Antibody substitutions at an acidic patch on a NADAR family protein

A glutamate in the middle of three consecutive acidic residues is the most distinctive feature of this site on a NADAR family protein from Alphaproteobacteria. Nonpolar helix side chains lie nearby, and the binder is an antibody Fv. However believable they seem, the structures and binding effects described here are all computed, and none has been measured.

Target sequence: MSGERFTFFWSGPFSQWHKSPFSLDGILYNTAEQYMMHAKALLFGDEEMAARILEAREPRDQKALGRRVRGFDEAWWNAQARDIVYRGNRAKFTTHRDLLSVLLATEGTIIVEASPLDTIWGIGLAADDPDAQDRTKWRGTNWLGEVLTRLRDDLLAEQRSGGIAELEARAARKAAGRGR

Starting design: VH: QVQLVQSGAEVKKPGASVKVSCKASGYIFTTSLIHWVRQAPGQGLEWMGTILPLYDLPNYAQKFQGRVSMTRDTSTSTVYMELSSLRYEDTAVYYCARLPRYPVRRRGSNQLVYSAYWGQGTLVTVSS VL: QSVLTQPASVSGSPGQSITISCTGTSSDFGKNNDVSWYQQHPGKAPKLMIYEFSKRASGVSSRFSGSKSGNTASLTISGLQAEDEADYYCFSSSGGMYAVFGGGTKLTVL

Modelled complex:
């Protein structure tokens, strides 16, 4: 309890609806929502809906189409959804340097989707609700916040490993006397 | 025109592995499920699993869990089925198939059609 | 996982009608599952005849029809012809999550 710090969002860079064009596996997506809904449609074999989701430019329409995916199975979706959302957000945040900087700046906090209406991907509370500061009172599981927190930690670890390798390479060049 | 072209027949010893390829053409490879189905001599069709190529996302029939691996190469529009620890009972013709769940739009048309496409089959013989 | 139950064989004379049954569990015939029928001639890959219980695949003769009653799907072939002699399989699928074939029915045309 003590020592936990939260980064709350409902809109802006962490939102699935944030316009953030990225390519993944040869397909161009304009939002993380479009990726998520496209993957959902294909997971259940609704190829026509998948095509319509790629044609939809607005995240509101992408979400609405995702609600109409035929053959939906909640248990199967819940087993796959967080990995799918992780994959899409990794591509989003590594494609855009400004978004990556915003994500990494949350180091030391738990990222929390403060959505009053979403009790799965968010906490079911607005950020200004006093109960939002007490995770035992959350009304949702914060799946998006969990995914983003994990993604941030993974990318920080990768950045530190890469930074160490660069420092070692600089030291090796200096020792070789190449006058850098 | 949709085609699924499989690799040629194979003869393997018990305990070995076999990897059958299935090259797809004539449709958007990455967005359709590919099924693998086998048929032992004189026996019926047996579903082995699926792969969704875009996400490299396989799902295996319980019987084959732990022995089968389904993968893909999107650059060559090819899916693979690998069966390990082969037994004599694994002697069969192995098929890949595109079996859409729902009617899909015909290329160059707004008309929805339901069509299933099968590879030609690959005979795998397990013998000592 | 259950195998869908079909009779091992059926026979009929040219011009007759025959029906092949396919029985499964309530989950095999549930909301998220569709049943299709495949025809297979010796040495050939299966050919789709019926999908979604009762809809004919493109290019399939109107002599083939499908129906469902409870947990039983049926394939009916009217006006039986020599080329209808083949093995027939029902197939239940919920897309990539689960699928199962019936045991197969050999149709002999006398």
């Amino acid at each position: 309890m003590s020592g936990e710090r939260f980064t709350f969002f409902w809109s802006g860079p962490f939102s699935q609806w944030h316009k953030s064009p990225f390519s993944l596996d040869g397909i161009l997506y304009n939002t993380a929502e479009q990726y998520m809904m496209h993957a959902k449609a294909l997971l259940f074999g609704d190829e026509e809906m998948a095509a319509r989701i790629l044609e939809a430019r607005e995240p509101r329409d992408q979400k609405a189409l995702g609600r109409r995916v035929r053959g939906f199975d909640e248990a199967w979706w819940n087993a796959q959804a967080r990995d799918i959302v992780y994959r899409g957000n990794r591509a989003k945040f590594t494609t855009h340097r400004d978004l990556l900087s915003v994500l990494l700046a949350t180091e030391g906090t738990i990222i929390v989707e403060a959505s009053p209406l979403d009790t799965i991907w968010g906490i079911g509370l607005a950020a200004d609700d006093p109960d939002a500061q007490d995770r035992t009172k959350w009304r949702g599981t914060n799946w998006l916040g969990e995914v983003l927190t994990r993604l941030r930690d993974d990318l920080l670890a990768e950045q530190r490993s890469g930074g160490i390798a660069e420092l070692e390479a600089r030291a090796a060049r200096k020792a070789a006397g190449r006058g850098r | 025109q949709v085609q699924l072209v499989q690799s040629g027949a194979e003869v393997k010893k018990p305990g070995a592995s076999v990897k059958v390829s299935c090259k797809a053409s004539g449709y958007i490879f990455t967005t359709s499920l590919i099924h693998w189905v086998r048929q032992a001599p004189g026996q019926g069709l047996e579903w082995m699993g699926t792969i969704l190529p875009l996400y490299d996302l396989p799902n295996y029939a319980q019987k084959f869990q732990g022995r089968v691996s389904m993968t893909r190469d999107t650059s060559t529009s090819t899916v693979y089925m690998e069966l390990s620890s082969l037994r004599y009972e694994d002697t069969a013709v192995y098929y890949c198939a595109r079996l859409p769940r729902y009617p899909v739009r015909r290329r160059g048309s707004n008309q929805l059609v339901y069509s299933a496409y099968w590879g030609q089959g690959t005979l795998v013989t397990v013998s000592s | 996982q259950s195998v869908l139950t079909q009779p091992a064989s059926v026979s009929g004379s040219p011009g007759q009608s025959i029906t092949i049954s396919c029985t499964g569990t309530s989950s095999d015939f549930g909301k998220n599952n569709d049943v299709s029928w495949y025809q297979q001639h010796p040495g050939k890959a299966p050919k789709l005849m019926i999908y979604e219980f009762s809809k004919r695949a493109s290019g399939v003769s109107s002599r083939f029809s499908g129906s469902k009653s409870g947990n039983t799907a049926s394939l009916t072939i009217s006006g039986l012809q020599a080329e209808d002699e083949a093995d027939y399989y029902c197939f239940s699928s919920s897309g990539g999550m689960y699928a199962v074939f019936g045991g197969g029915t050999k149709l002999t045309v006398l």

Numbering runs sequentially along each chain. Antibody residues carry VH or VL, and all others belong to the target, whose acidic run is D46, E47 and E48.

1. What does VH R101D do? The CDR-H3 arginine hydrogen-bonds to the backbone of F44 and rests against G45. Predicted affinity is much lower than for the starting design, which is kept. No reliable pose emerges, probably because aspartate lacks arginine's reach and brings a negative charge toward the acidic run.

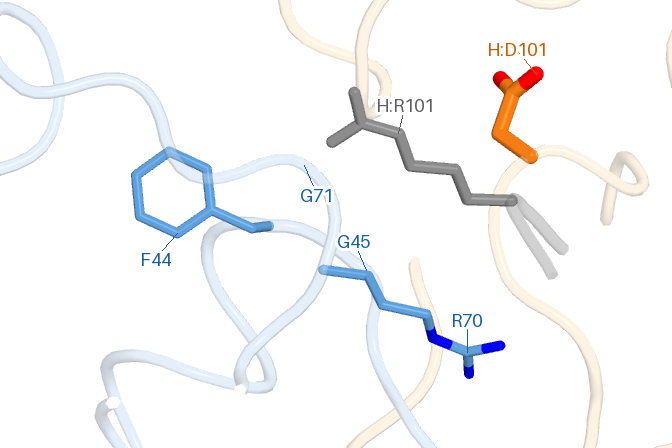
VH R101D, overlaid on the earlier pose near F44, G45, R70 and G71, with the old side chain gray, the new one orange and target residues blue. The close-ups each come from a single predicted structure, whose polar contacts are dashed; the discussion ignores those that don't recur across predictions.

2. How does VH L54Y fare in CDR-H2, where the leucine lies against I27? It gives lower predicted affinity and is dropped. The tyrosine hydrogen-bonds to Y29 and meets Y35, H38, A39 and L42 instead of I27. These contacts do not explain the decline, though the ring may be too bulky to fit comfortably.

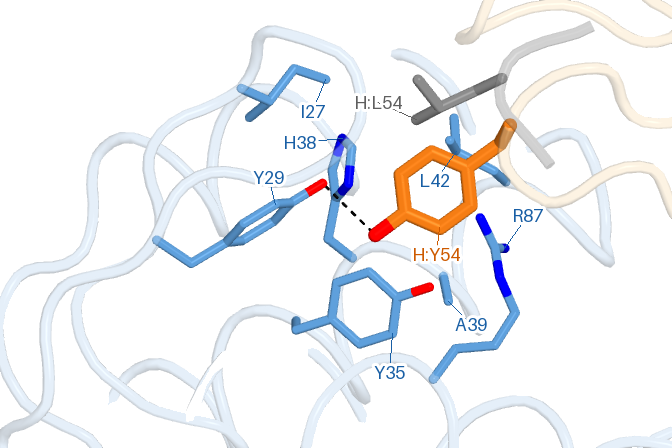
VH L54Y with nearby target residues, including I27, Y29, Y35 and L42.

3. What follows from VH R105N with VH L112V? The arginine lies along E48 and forms a salt bridge with it, while the leucine only grazes E48. Predicted affinity falls sharply, so the starting design stays. The asparagine hardly reaches E48, and the valine makes no lasting contact. The pose shifts, parting VH R101 from G45 and VH V104 from E47. Losing the charge pair is a likely cause, but the two substitutions cannot be separated.

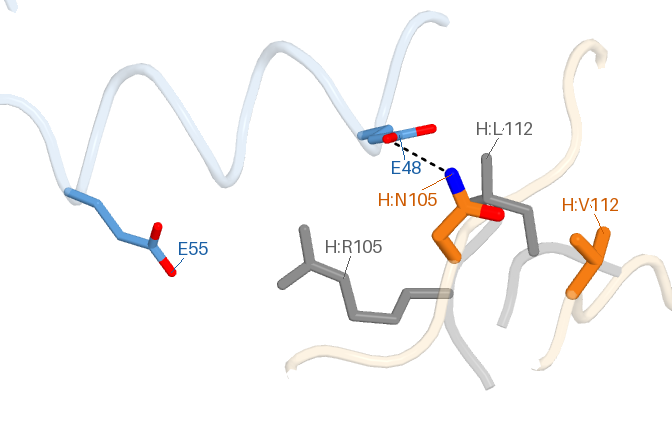
VH R105N and VH L112V with E48 and E55.

4. How do VH R98H and VH Y102K affect the design? The arginine forms a salt bridge with E47. The tyrosine covers G45, D46 and R70 and hydrogen-bonds to the backbone of G71. The pair is set aside, as predicted affinity is lower. Histidine offers E47 only a hydrogen bond, and lysine, still touching D46 and R70, puts its positive charge near that of R70. VH Y55 gains a hydrogen bond to Y35, but VH R105 loses its salt bridge to E48. Poorer charge matching may account for the result.

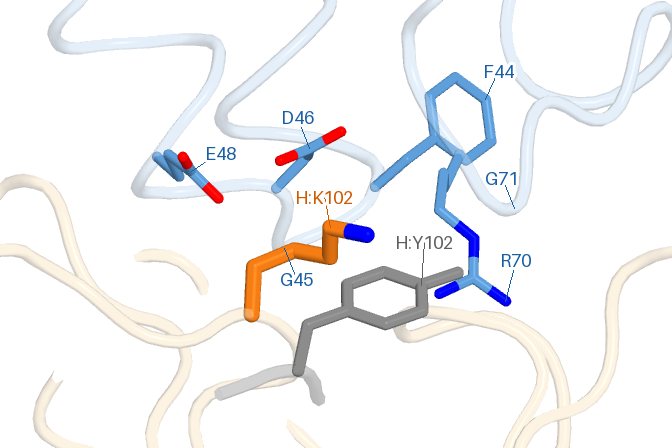
VH Y102K with nearby target residues, including G45, D46, R70 and G71.

5. What happens with VH P100A and VH L112R? The proline has no lasting target contact, and the leucine just brushes E48. Predicted affinity is higher, making this the best design so far. In a shifted pose, the new arginine forms a salt bridge with E55 and the alanine grazes G45. VH L33 now meets G45, and VH Y55 hydrogen-bonds to Y35. Meanwhile VH R101 and VH Y102 leave G45, and VH R101 gives up F44 and approaches the like charge of R70. The added charge pair plausibly helps, though removing proline may also let the loop resettle.

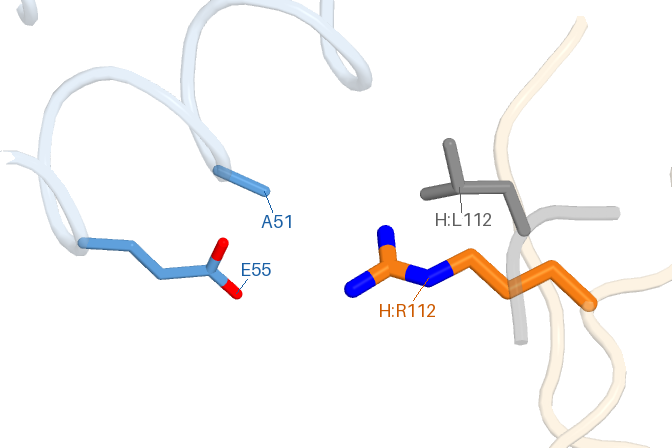
VH L112R with A51 and E55, the old binder overlaid on the new pose.

6. What comes of VH L99F and VH N110Y, at positions with no lasting hold on the target? Predicted affinity rises, and both are carried forward. The tyrosine lies against R52, while the phenylalanine stays out of contact. VH R112 now rests on E48 and forms a salt bridge with it, and VH R101 makes a backbone-to-backbone hydrogen bond with E48. An aromatic ring suits arginine's flat side chain, but either substitution could be helping to position CDR-H3.

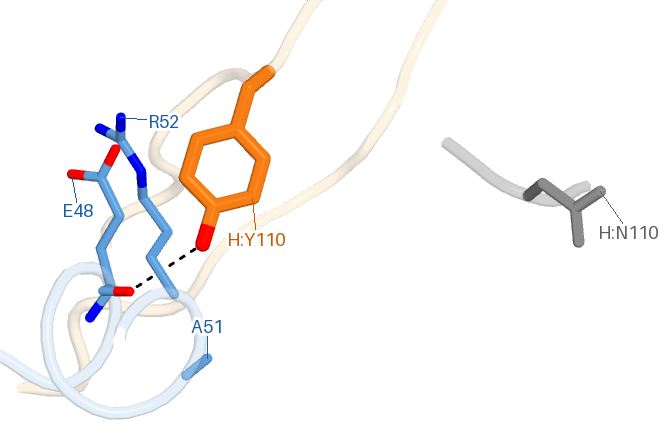
VH N110Y with E48, A51 and R52, the old binder overlaid on the new pose.

7. How does the design respond to VH L52D and VH Y55A? The leucine nestles against L42 and L43. The tyrosine hydrogen-bonds to Y35 and contacts A39 and R87. With much lower predicted affinity, this pair is discarded. The design has no dependable pose. Placing a charge against leucines and removing a ring could each disrupt this largely nonpolar contact.

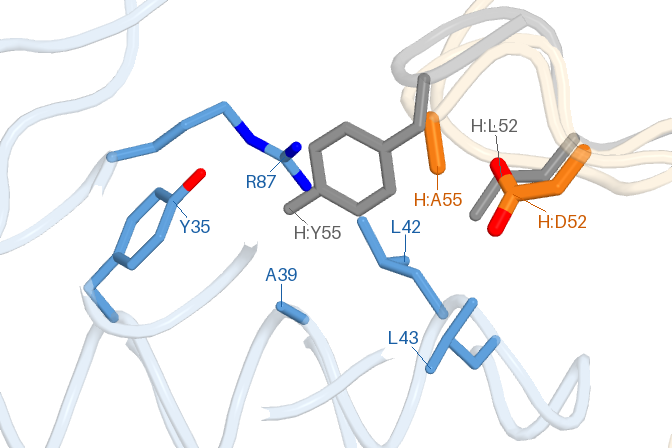
VH L52D and VH Y55A, overlaid on the earlier pose near Y35, A39, L42, L43 and R87.

8. What about VH Y55R with VH L57W? The tyrosine again starts against Y35, A39 and R87, and the leucine touches W76 and Q80. Predicted affinity is far lower, leaving design 6 as the best design so far. No pose can be assigned with confidence. Arginine may be repelled by R87, or tryptophan may crowd its neighbors.

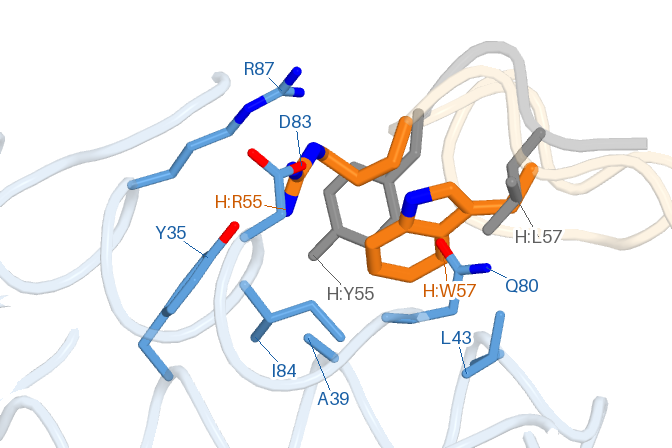
VH Y55R and VH L57W with nearby target residues, including Y35, Q80 and R87.

9. What is the effect of VH L54I, now that the leucine sits against D25? Higher predicted affinity makes this the best design so far. Isoleucine keeps D25 and adds L42. Farther away, VL N32 gains a hydrogen bond to the backbone of F72, and VL D34 a salt bridge with R70. Since tyrosine also reached L42, that contact alone is not enough; a compact, branched shape probably lets the whole Fv seat better.

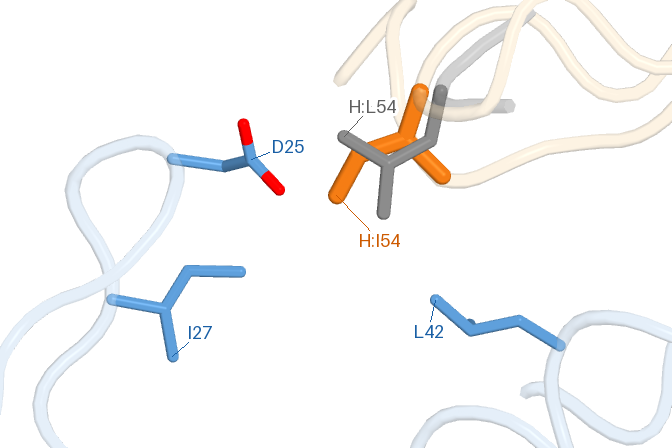
VH L54I with D25, I27 and L42.

10. Where do VH L57Y and VL G95K lead? The leucine contacts W76 and Q80, and the CDR-L3 glycine lightly touches L43, F44, G45 and G71. Predicted affinity drops steeply, and neither is kept. The tyrosine leaves W76, meets L43, Q80 and I84, and hydrogen-bonds to D83, while the lysine only skims D73. VL N32 trades its hold on G71 and F72 for a backbone bond to G71. VH Y55 bonds to Y35, and the VH R101 backbone to E47. These additions do not explain the loss, but either larger side chain may be hard to accommodate.

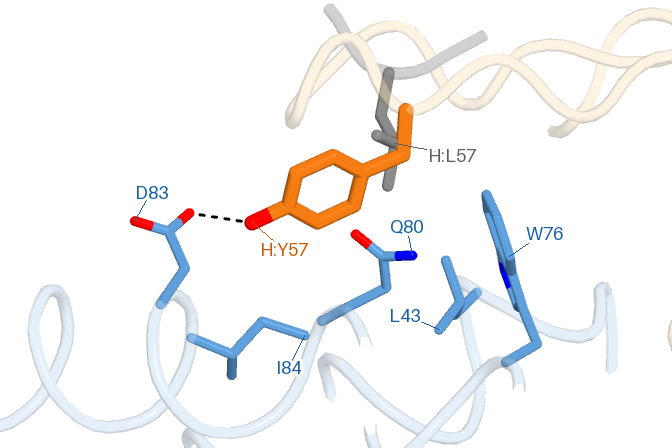
VH L57Y with L43, W76, Q80, D83 and I84.

11. How does VH S32N compare with the CDR-H1 serine, which hydrogen-bonds to E47? Its predicted affinity is lower, so serine stays. Asparagine scarcely touches E47. The VH R101 backbone switches its bond from E48 to E47, that residue moves away from R70, and VH Y110 meets E48. The short hydroxyl side chain seems better placed to bond with the glutamate.

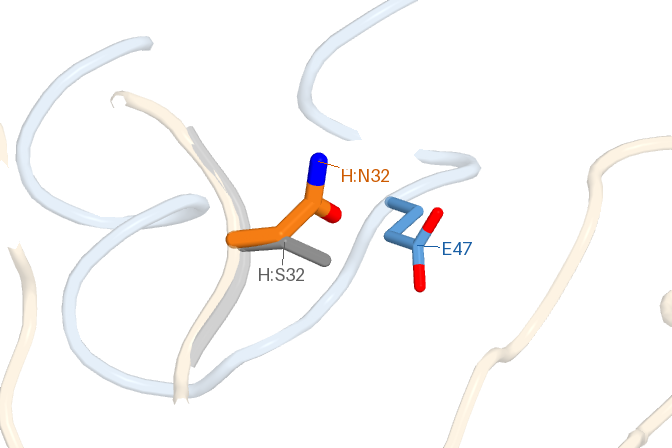
VH S32N with E47.

12. What do VH I54N and VH Y102N bring? The isoleucine rests on D25 and L42, while the tyrosine by now only grazes E47 and E48. The result is much lower predicted affinity, and both are rejected. No trustworthy pose is found. A polar amide probably suits L42 poorly, although the tyrosine may also have supported the shape of CDR-H3.

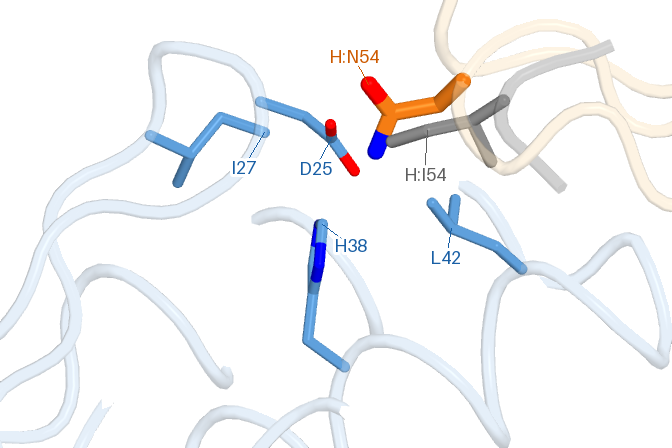
VH I54N with D25, I27, H38 and L42.

13. What does VL F29I do in CDR-L1, where phenylalanine has no lasting target contact? Predicted affinity is essentially unchanged, and design 9 is retained. Isoleucine also stays off the target. VL G95 gains a backbone bond to G71 as VL N32 loses its contacts with G71 and F72, perhaps an even exchange.

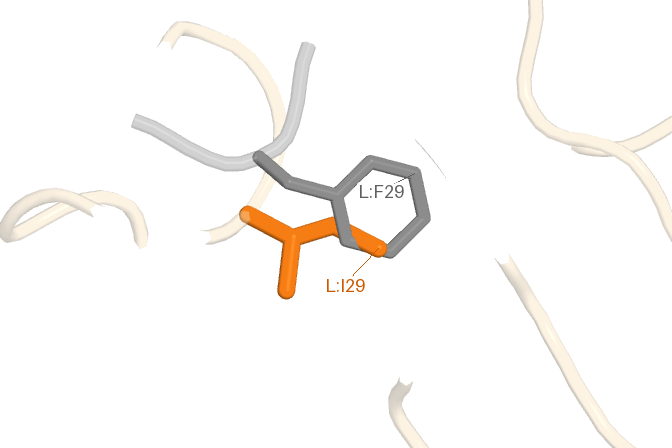
VL F29I, with no target residue close enough to be drawn.

14. How do VH L52V and VH R105Y play out? The leucine lies against L42 and L43, and the arginine now forms a salt bridge with E55. Predicted affinity is far lower, so the pair is not adopted. The design finds no convincing pose. Valine may be too short to reach the leucines, and tyrosine cannot replace the charge pair; either could be responsible.

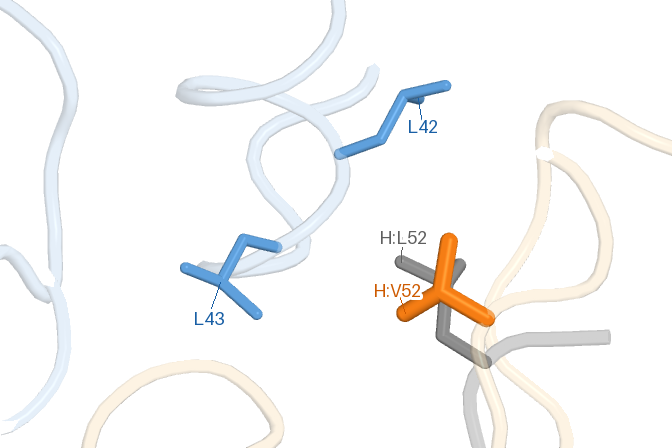
VH L52V with L42 and L43.

Design 9 is the best overall, with predicted affinity much higher than at the start and a confidently modelled interface. It carries VH L54I, L99F, P100A, N110Y and L112R.

Final design: VH: QVQLVQSGAEVKKPGASVKVSCKASGYIFTTSLIHWVRQAPGQGLEWMGTILPIYDLPNYAQKFQGRVSMTRDTSTSTVYMELSSLRYEDTAVYYCARFARYPVRRRGSYQRVYSAYWGQGTLVTVSS VL: QSVLTQPASVSGSPGQSITISCTGTSSDFGKNNDVSWYQQHPGKAPKLMIYEFSKRASGVSSRFSGSKSGNTASLTISGLQAEDEADYYCFSSSGGMYAVFGGGTKLTVL

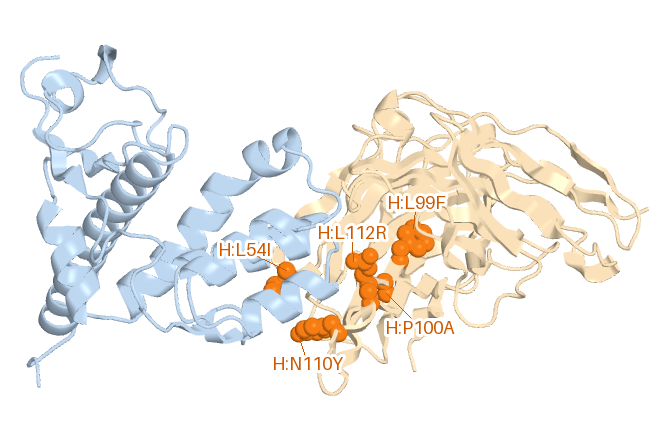
The final complex, with the target pale blue, the binder pale orange and side chains that differ from the start shown as orange spheres.

For this target, the predictions favor arginines facing the helix glutamates: VH R98 at E47, VH R112 at E48 and VH R105 at E55. A small hydrogen-bonding VH S32 also serves E47, the VH R101 backbone holds E47 and E48, and VH Y110 lies against R52 while bonding to E55. Beside this charged region, they favor medium-sized nonpolar side chains, with VH L52 and VH I54 around L42 and VH L57 at W76, plus the ring of VH Y55 at A39 and R87. VL N32, VL D34 and VL M97 secure the stretch from R70 to W76. Several of these preferences rest on paired substitutions, so individual contributions remain uncertain.

The predictions argue against an acid at VH 101, a longer amide at VH 32 and a tyrosine at VH 54. More tentatively, they disfavor removing the salt-bridging arginines, adding positive charge near R70 or R87, placing polar groups against L42, and enlarging VH 57 or VL 95.